Substitutions in a nanobody against a Chloroflexota protein

The target was a gamma-butyrobetaine hydroxylase-like N-terminal domain-containing protein from Chloroflexota, and the starting design was a 112-residue nanobody.

Target: MMNMDRRSTQPPKPANITVDRNSGYLRITWLDGHVSDYSLQWVRSHCPCATCREERRVAALDTDPLRLHSGPPPSTQVAGAELVGNYALRLRWSDGHDSGIFSFEALRRSCPCAACNPDGPPPFLPDY

Starting design: EVQLVESGGGLVQAGGSLRLSCVASGIIRIFIHMAWYRQPPGNERDWVATIEFGEINYADSVKGRFTVSRDNAKNTLYLQMNSLEPEDTATYYCWDKFLKIWGQGTLVTVSS

Folding the sequences together gives this model.
């Protein structure tokens, strides 16, 4: 049974995208006027690229509390942002990570506001 | 809050080229719905080109001579102007359709 979703069947389209490196937020204003504010920390920790998804999958299976991950934590500073066609946003992080492509459909579905996701936003893509 | 700043205007001989730039304030801004306009001396602003997502459209008078592009690393919108003619003399403005704001303008003068 299909849920009645007022966001329609058309892909969501942004009207405005800004990244505020100082406050640590990505803000998207959608064409319907809705505003989504994503913390850059959350965005980085949920990067949908294959490598990051696999790393999260492996980490979720590790029950050893003494196991340590090597290397520095991923950067949450954005060095650049660009459109990918008309369907996605690519972020380049200051540590050189740039393989994450964030579709507007996934971004809209994962809006962190209480009206959209009262129990917290789902990840952009499920882990493997 | 957000200000648009054009640069790259100047005096150039007919047949020459210039590249105009438009930058936003110090935050990263994705230029989704932007346009270039120009205002010839003593005239109203005329549409030059529009970029809407990945679709770029040009006024007939500049098609084939002017190119809009975006530099992702610098968050800069460009207008490359080639084969300039004296009728291209104008103050050039970038315009943000979402914020409904104009830049300050940059003067281009094409001498014969």
């Amino acid at each position: 049974m299909m849920n009645m979703d007022r966001r329609s069947t058309q892909p969501p389209k942004p009207a405005n995208i800004t990244v505020d490196r100082n406050s640590g937020y990505l803000r998207i204003t959608w064409l319907d006027g809705h505003v989504s504010d994503y913390s850059l920390q959350w965005v980085r920790s949920h990067c949908p690229c294959a490598t990051c998804r696999e790393e999260r999958r492996v980490a979720a299976l590790d029950t050893d509390p003494l196991r340590l991950h090597s290397g520095p934590p991923p950067s949450t500073q954005v060095a650049g942002a660009e459109l990918v066609g008309n369907y996605a946003l690519r972020l380049r992080w200051s540590d050189g990570h740039d393989s994450g492509i964030f579709s507007f459909e996934a971004l809209r579905r994962s809006c962190p506001c209480a009206a959209c996701n009262p129990d917290g936003p789902p990840p952009f893509l499920p882990d493997y | 809050e957000v200000q648009l700043v054009e640069s790259g205007g100047g005096l150039v001989q007919a047949g020459g080229s210039l590249r105009l730039s438009c930058v936003a304030s110090g935050i990263i801004r994705i230029f989704i719905h932007m346009a270039w306009y120009r205002q010839p001396p003593g005239n109203e602003r005329d549409w030059v080109a529009t970029i809407e997502f990945g679709e770029i459209n040009y006024a007939d008078s500049v098609k084939g001579r002017f190119t809009v592009s975006r530099d992702n690393a610098k968050n800069t919108l460009y207008l490359q102007m080639n084969s300039l003619e004296p009728e291209d003399t104008a103050t050039y403005y970038c315009w943000d359709k979402f914020l409904k704001i104009w830049g300050q303008g940059t003067l281009v003068t094409v001498s014969s």

Residues are numbered sequentially along each chain, not by an antibody scheme. The nanobody's CDR1 lay along a target strand, with I28 and I30 making backbone hydrogen bonds to target V19 and I17. F53 in CDR2 rested against target P14, L83, N86 and F104, while F98 in CDR3 met target A15, N16 and T29. Every structure and binding outcome here was predicted, not measured. Each design was made from the best so far, called the parent, and compared with it.

1. I32S replaced a CDR1 isoleucine that touched target P14, N16 and I17. Its predicted affinity trailed the parent's. The variant could not be placed reliably, so its contacts were unknown, but a small, polar serine probably left a hydrophobic patch uncovered.

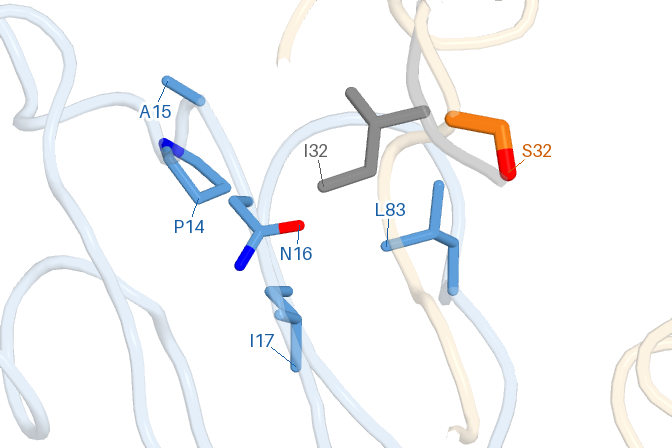
I32S laid onto the parent's pose near target P14, N16 and I17, with the old side chain gray, the new one orange and target residues blue. Dashes in these pictures mark polar contacts in a single prediction; the description keeps to bonds found in a majority of the models.

2. I30V and I32Q changed CDR1 together. I30 had nestled among target I17, A81, L83 and L89, and I32 against target P14, N16 and I17. Computed binding was weaker. Again no dependable pose emerged. A second polar residue at position 32 was a plausible cause, though valine's share was unknown.

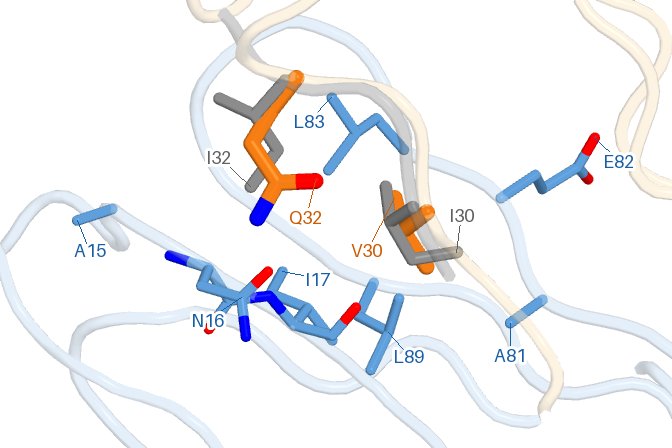
I30V and I32Q beside target N16, I17, A81, L83 and L89.

3. F53Y and F98Y added hydroxyls to the rings touching target P14, L83, N86 and F104, and target A15, N16 and T29, respectively. The variant was dropped, being predicted to bind worse. Y98 kept its contacts. Y53 reached target K13 and hydrogen-bonded to the P14 backbone but lost L83, perhaps trading away useful hydrophobic contact.

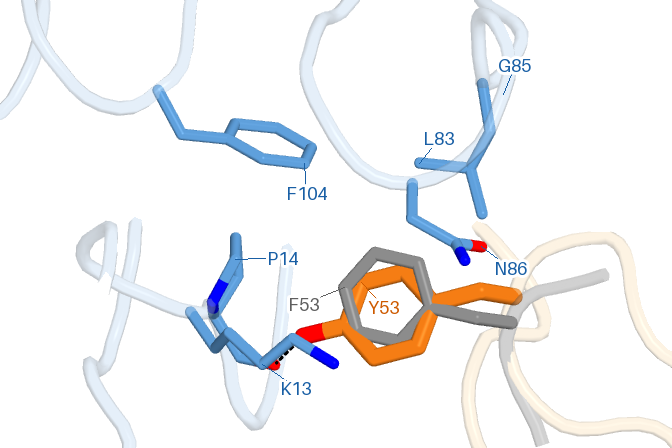
F53Y beside target K13, P14, L83, N86 and F104.

4. I27V shortened a CDR1 side chain lying on target T18 and D20, while F53W enlarged the ring by target P14, L83, N86 and F104. Predicted affinity exceeded the parent's, and both were carried forward. V27 kept its contacts, and W53 added target K13 without giving up L83. Broader aromatic coverage was the likely benefit, though this design alone could not show it.

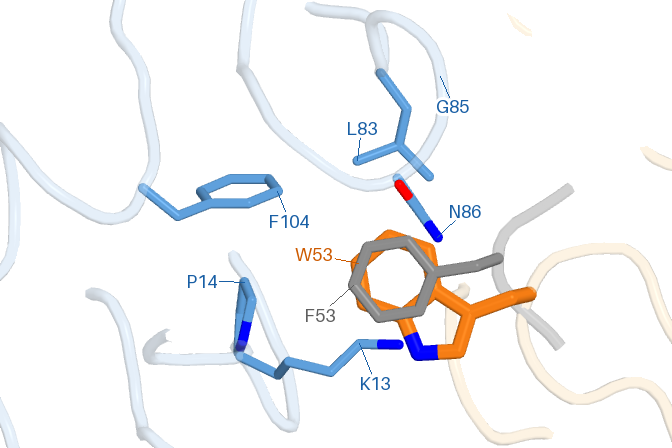
F53W beside target K13, P14, L83, N86 and F104.

5. I30T altered the residue among target I17, A81, E82, L83 and L89, and L99K a CDR3 leucine that grazed target N16. The pair gave weaker computed binding. T30 kept its backbone hydrogen bond but lost target E82 and L89, and K99 came near target R27. A hydroxyl in a hydrophobic pocket or repulsion between positive charges could have been responsible.

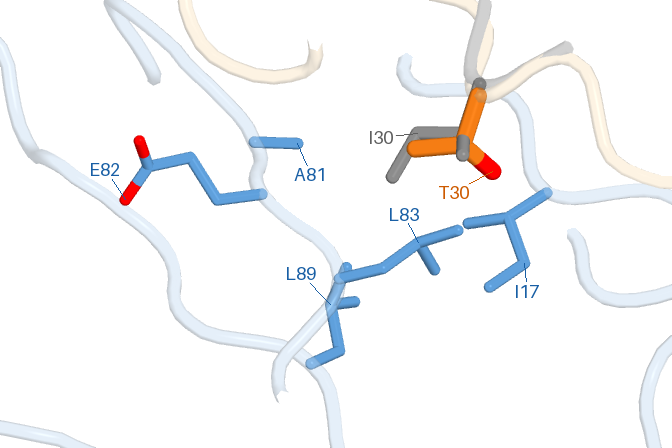
I30T beside target I17, A81, L83 and L89.

6. W53L removed the ring spanning target K13, P14, L83, N86 and F104, and L99T replaced the leucine skimming target N16. This variant was set aside as a poorer predicted binder. L53 retained only target L83 and N86, and T99 made no lasting contact. Leucine was probably too small to cover this surface.

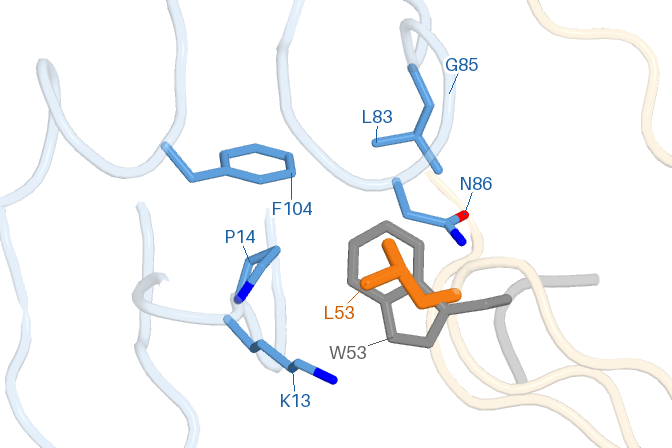
W53L beside target K13, P14, L83, N86 and F104.

7. V27I restored the original residue where valine touched target T18 and D20. Modelled affinity roughly equalled the parent's, so valine stayed. Isoleucine touched the same residues. With its extra carbon apparently unimportant, the gain in design 4 could be attributed to W53.

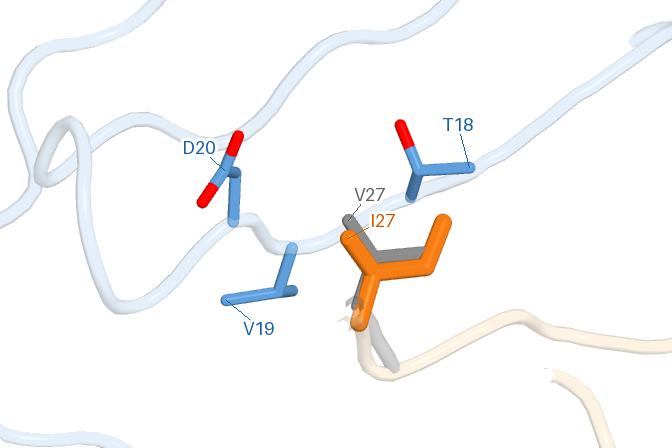
V27I beside target T18, V19 and D20.

8. I30V trimmed the side chain among target I17, A81, E82, L83 and L89, while G54D changed a CDR2 glycine with no persistent target contact. Computed binding was tighter, and this became the parent. V30 kept its backbone hydrogen bond and target I17, A81 and L83, binder I28 gained target A79, and D54 stayed clear of the target. CDR1 may have settled better, but the contacts did not reveal which substitution helped.

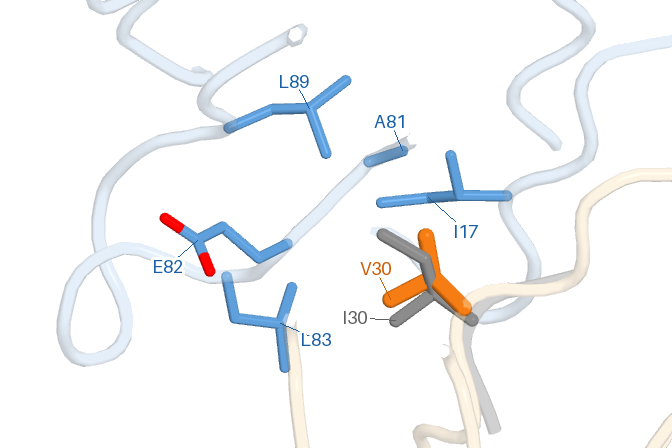
I30V beside target I17, A81, L83 and L89.

9. I28D put a charge in place of the CDR1 isoleucine lying against target R21, V78, A79 and G80. The variant was discarded, with far worse predicted binding. D28 kept the backbone hydrogen bond to target V19 and formed a salt bridge with R21, but lost the other contacts. The ion pair apparently could not repay the lost nonpolar packing.

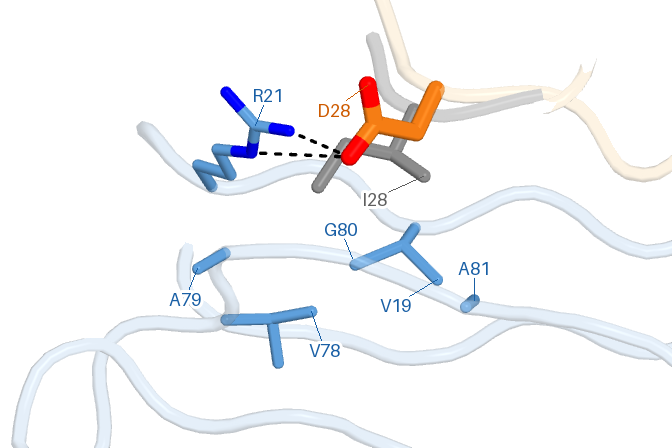
I28D beside target V19, R21, V78, A79 and G80.

10. V27H and V30Y introduced rings where valines touched target T18 and D20, and target I17, A81 and L83, respectively. Predicted affinity fell far below the parent's. No trustworthy pose was obtained. Rigid, bulky tyrosine may have overfilled the pocket and pushed the paired backbones apart, although histidine could have contributed.

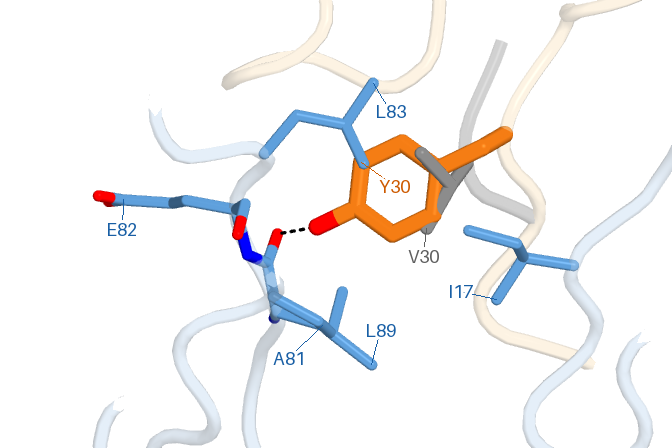
V30Y beside target I17, A81, L83 and L89.

11. R29K exchanged positive residues at a CDR1 position that hydrogen-bonded to target N16. Computed binding was far tighter, and lysine was carried forward. K29 kept that hydrogen bond and lay against target T18, while binder L99 now rested on target N16. The slimmer lysine may have fitted the strand better, but these modest changes did not fully explain so large a gain.

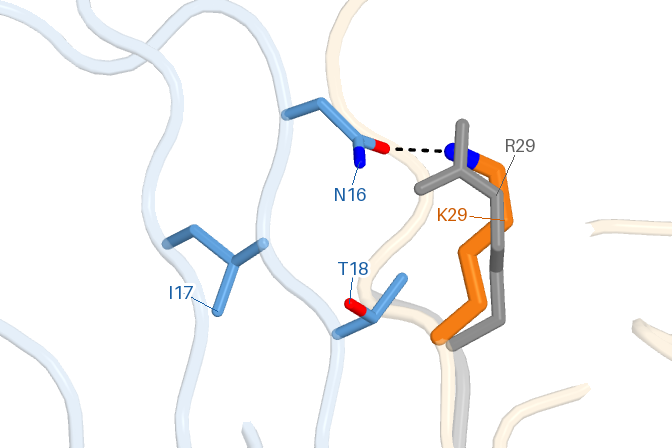
R29K beside target N16, I17 and T18.

12. F98I replaced the CDR3 ring touching target A15 and L31. The variant brought no clear predicted gain or loss, and phenylalanine stayed. I98 touched target A15, N16 and T29, suggesting that this position did not need an aromatic ring.

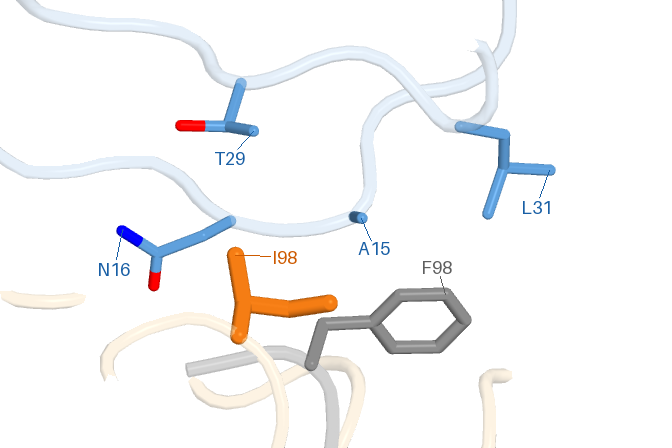
F98I beside target A15, N16, T29 and L31.

13. V27K changed the valine on target T18 and D20, and I32W the isoleucine against target P14, I17 and L83. Modelled affinity trailed the parent's by a wide margin. K27 formed a salt bridge with target D20 but left T18. W32 reached target F104, while binder W53 lost target L83, so the two tryptophans may have crowded each other.

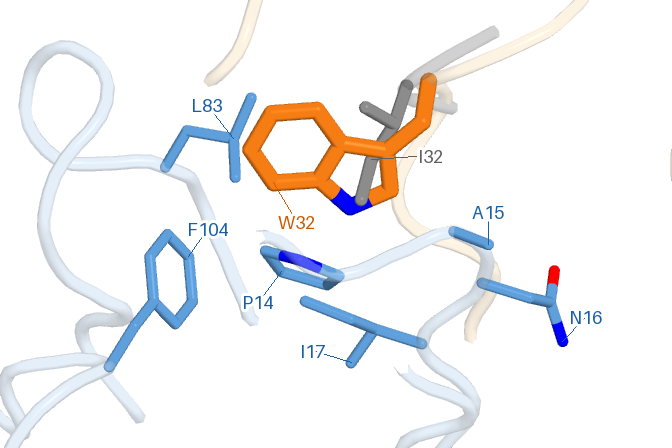
I32W beside target P14, I17, L83 and F104.

14. I28R replaced the isoleucine by target R21, V78, A79 and G80, and K29H the lysine that touched target T18 and hydrogen-bonded to N16. Binding was computed to be far weaker. R28 gained a hydrogen bond to the target A79 backbone but lost R21 and V78, while H29 lost the bond to target N16. Either loss could have mattered.

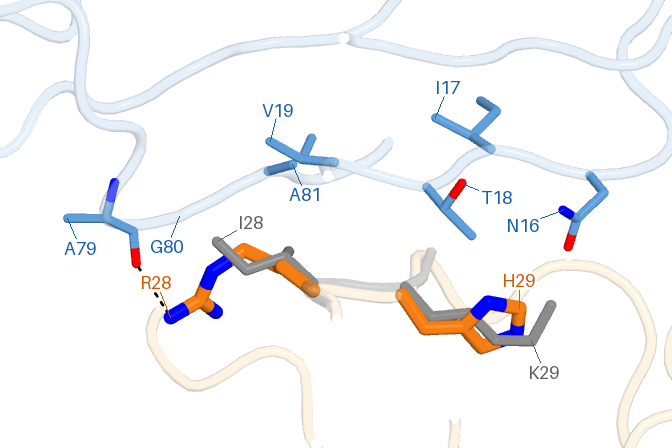
I28R and K29H beside target N16, T18, V19, A79 and G80.

15. G26R changed a CDR1 glycine that brushed target D20, and V30M lengthened the side chain among target I17, A81 and L83. The variant was predicted to bind about equally well, so the parent stood. R26 remained peripheral. M30 added target E82 and L89, but binder I28 lost target V78 and A79. Flexible methionine seemed to fit, with gains and losses perhaps cancelling.

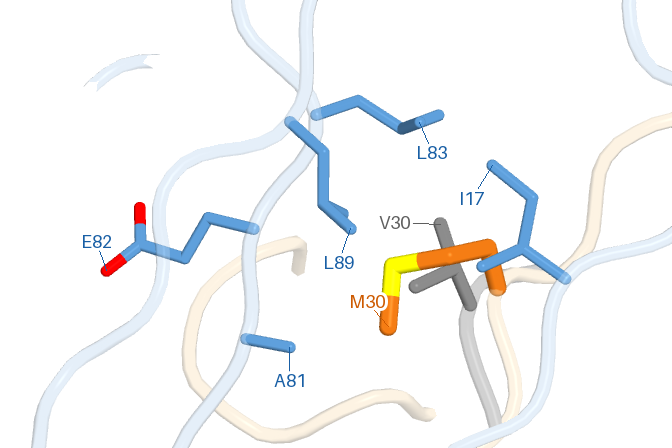
V30M beside target I17, A81, E82, L83 and L89.

16. V27N replaced the valine on target T18 and D20, and I32W the isoleucine by target P14, I17 and L83. Predicted affinity was far lower than the parent's. N27 traded target T18 for V19. W32 hydrogen-bonded to the target P14 backbone and reached F104 but left I17, while binder W53 lost target L83 and F104. Crowding again seemed likely, although both W32 designs also placed a polar residue at position 27.

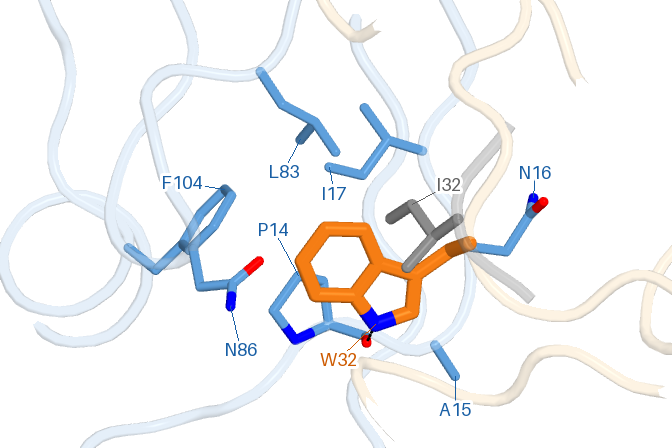
I32W beside target P14, A15, I17, L83 and F104.

The best was design 11, carrying I27V, R29K, I30V, F53W and G54D. It had a confidently modelled interface and was predicted to bind far better than the start.

Final design: EVQLVESGGGLVQAGGSLRLSCVASGVIKVFIHMAWYRQPPGNERDWVATIEWDEINYADSVKGRFTVSRDNAKNTLYLQMNSLEPEDTATYYCWDKFLKIWGQGTLVTVSS

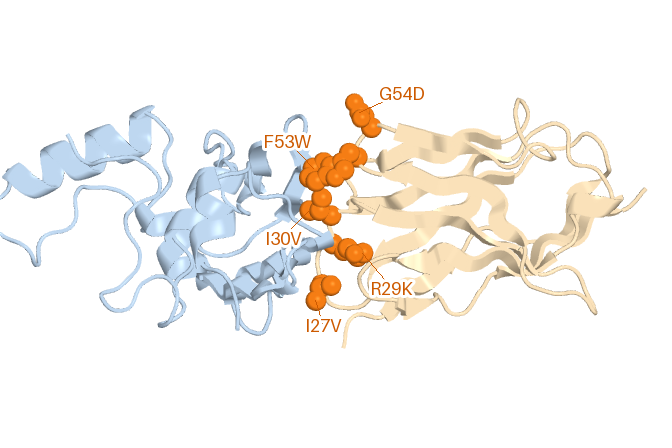
The final complex, with the target pale blue, the binder pale orange and side chains that differ from the start as orange spheres.

The predictions favored a CDR1 paired with the target strand at I17 and V19 and anchored by aliphatic side chains. On the binder, that meant valine or isoleucine at 27, isoleucine at 28 and 32, and valine at 30, where methionine also seemed tolerated. Lysine was preferred at 29, beside target N16 and T18, and tryptophan at 53, covering target P14, L83, N86 and F104. Position 98 accepted phenylalanine or isoleucine, while the role of D54 remained unresolved.

The predictions argued against aspartate at binder position 28 and serine at 32. Less certainly, because they came with other substitutions, they disfavored polar residues at 27, 30 and 32, arginine at 28, histidine at 29, large rings at 30 or 32, leucine or tyrosine at 53, and lysine at 99 near target R27. Designs that gained a salt bridge or hydrogen bond while giving up nonpolar contact repeatedly had weaker predicted binding.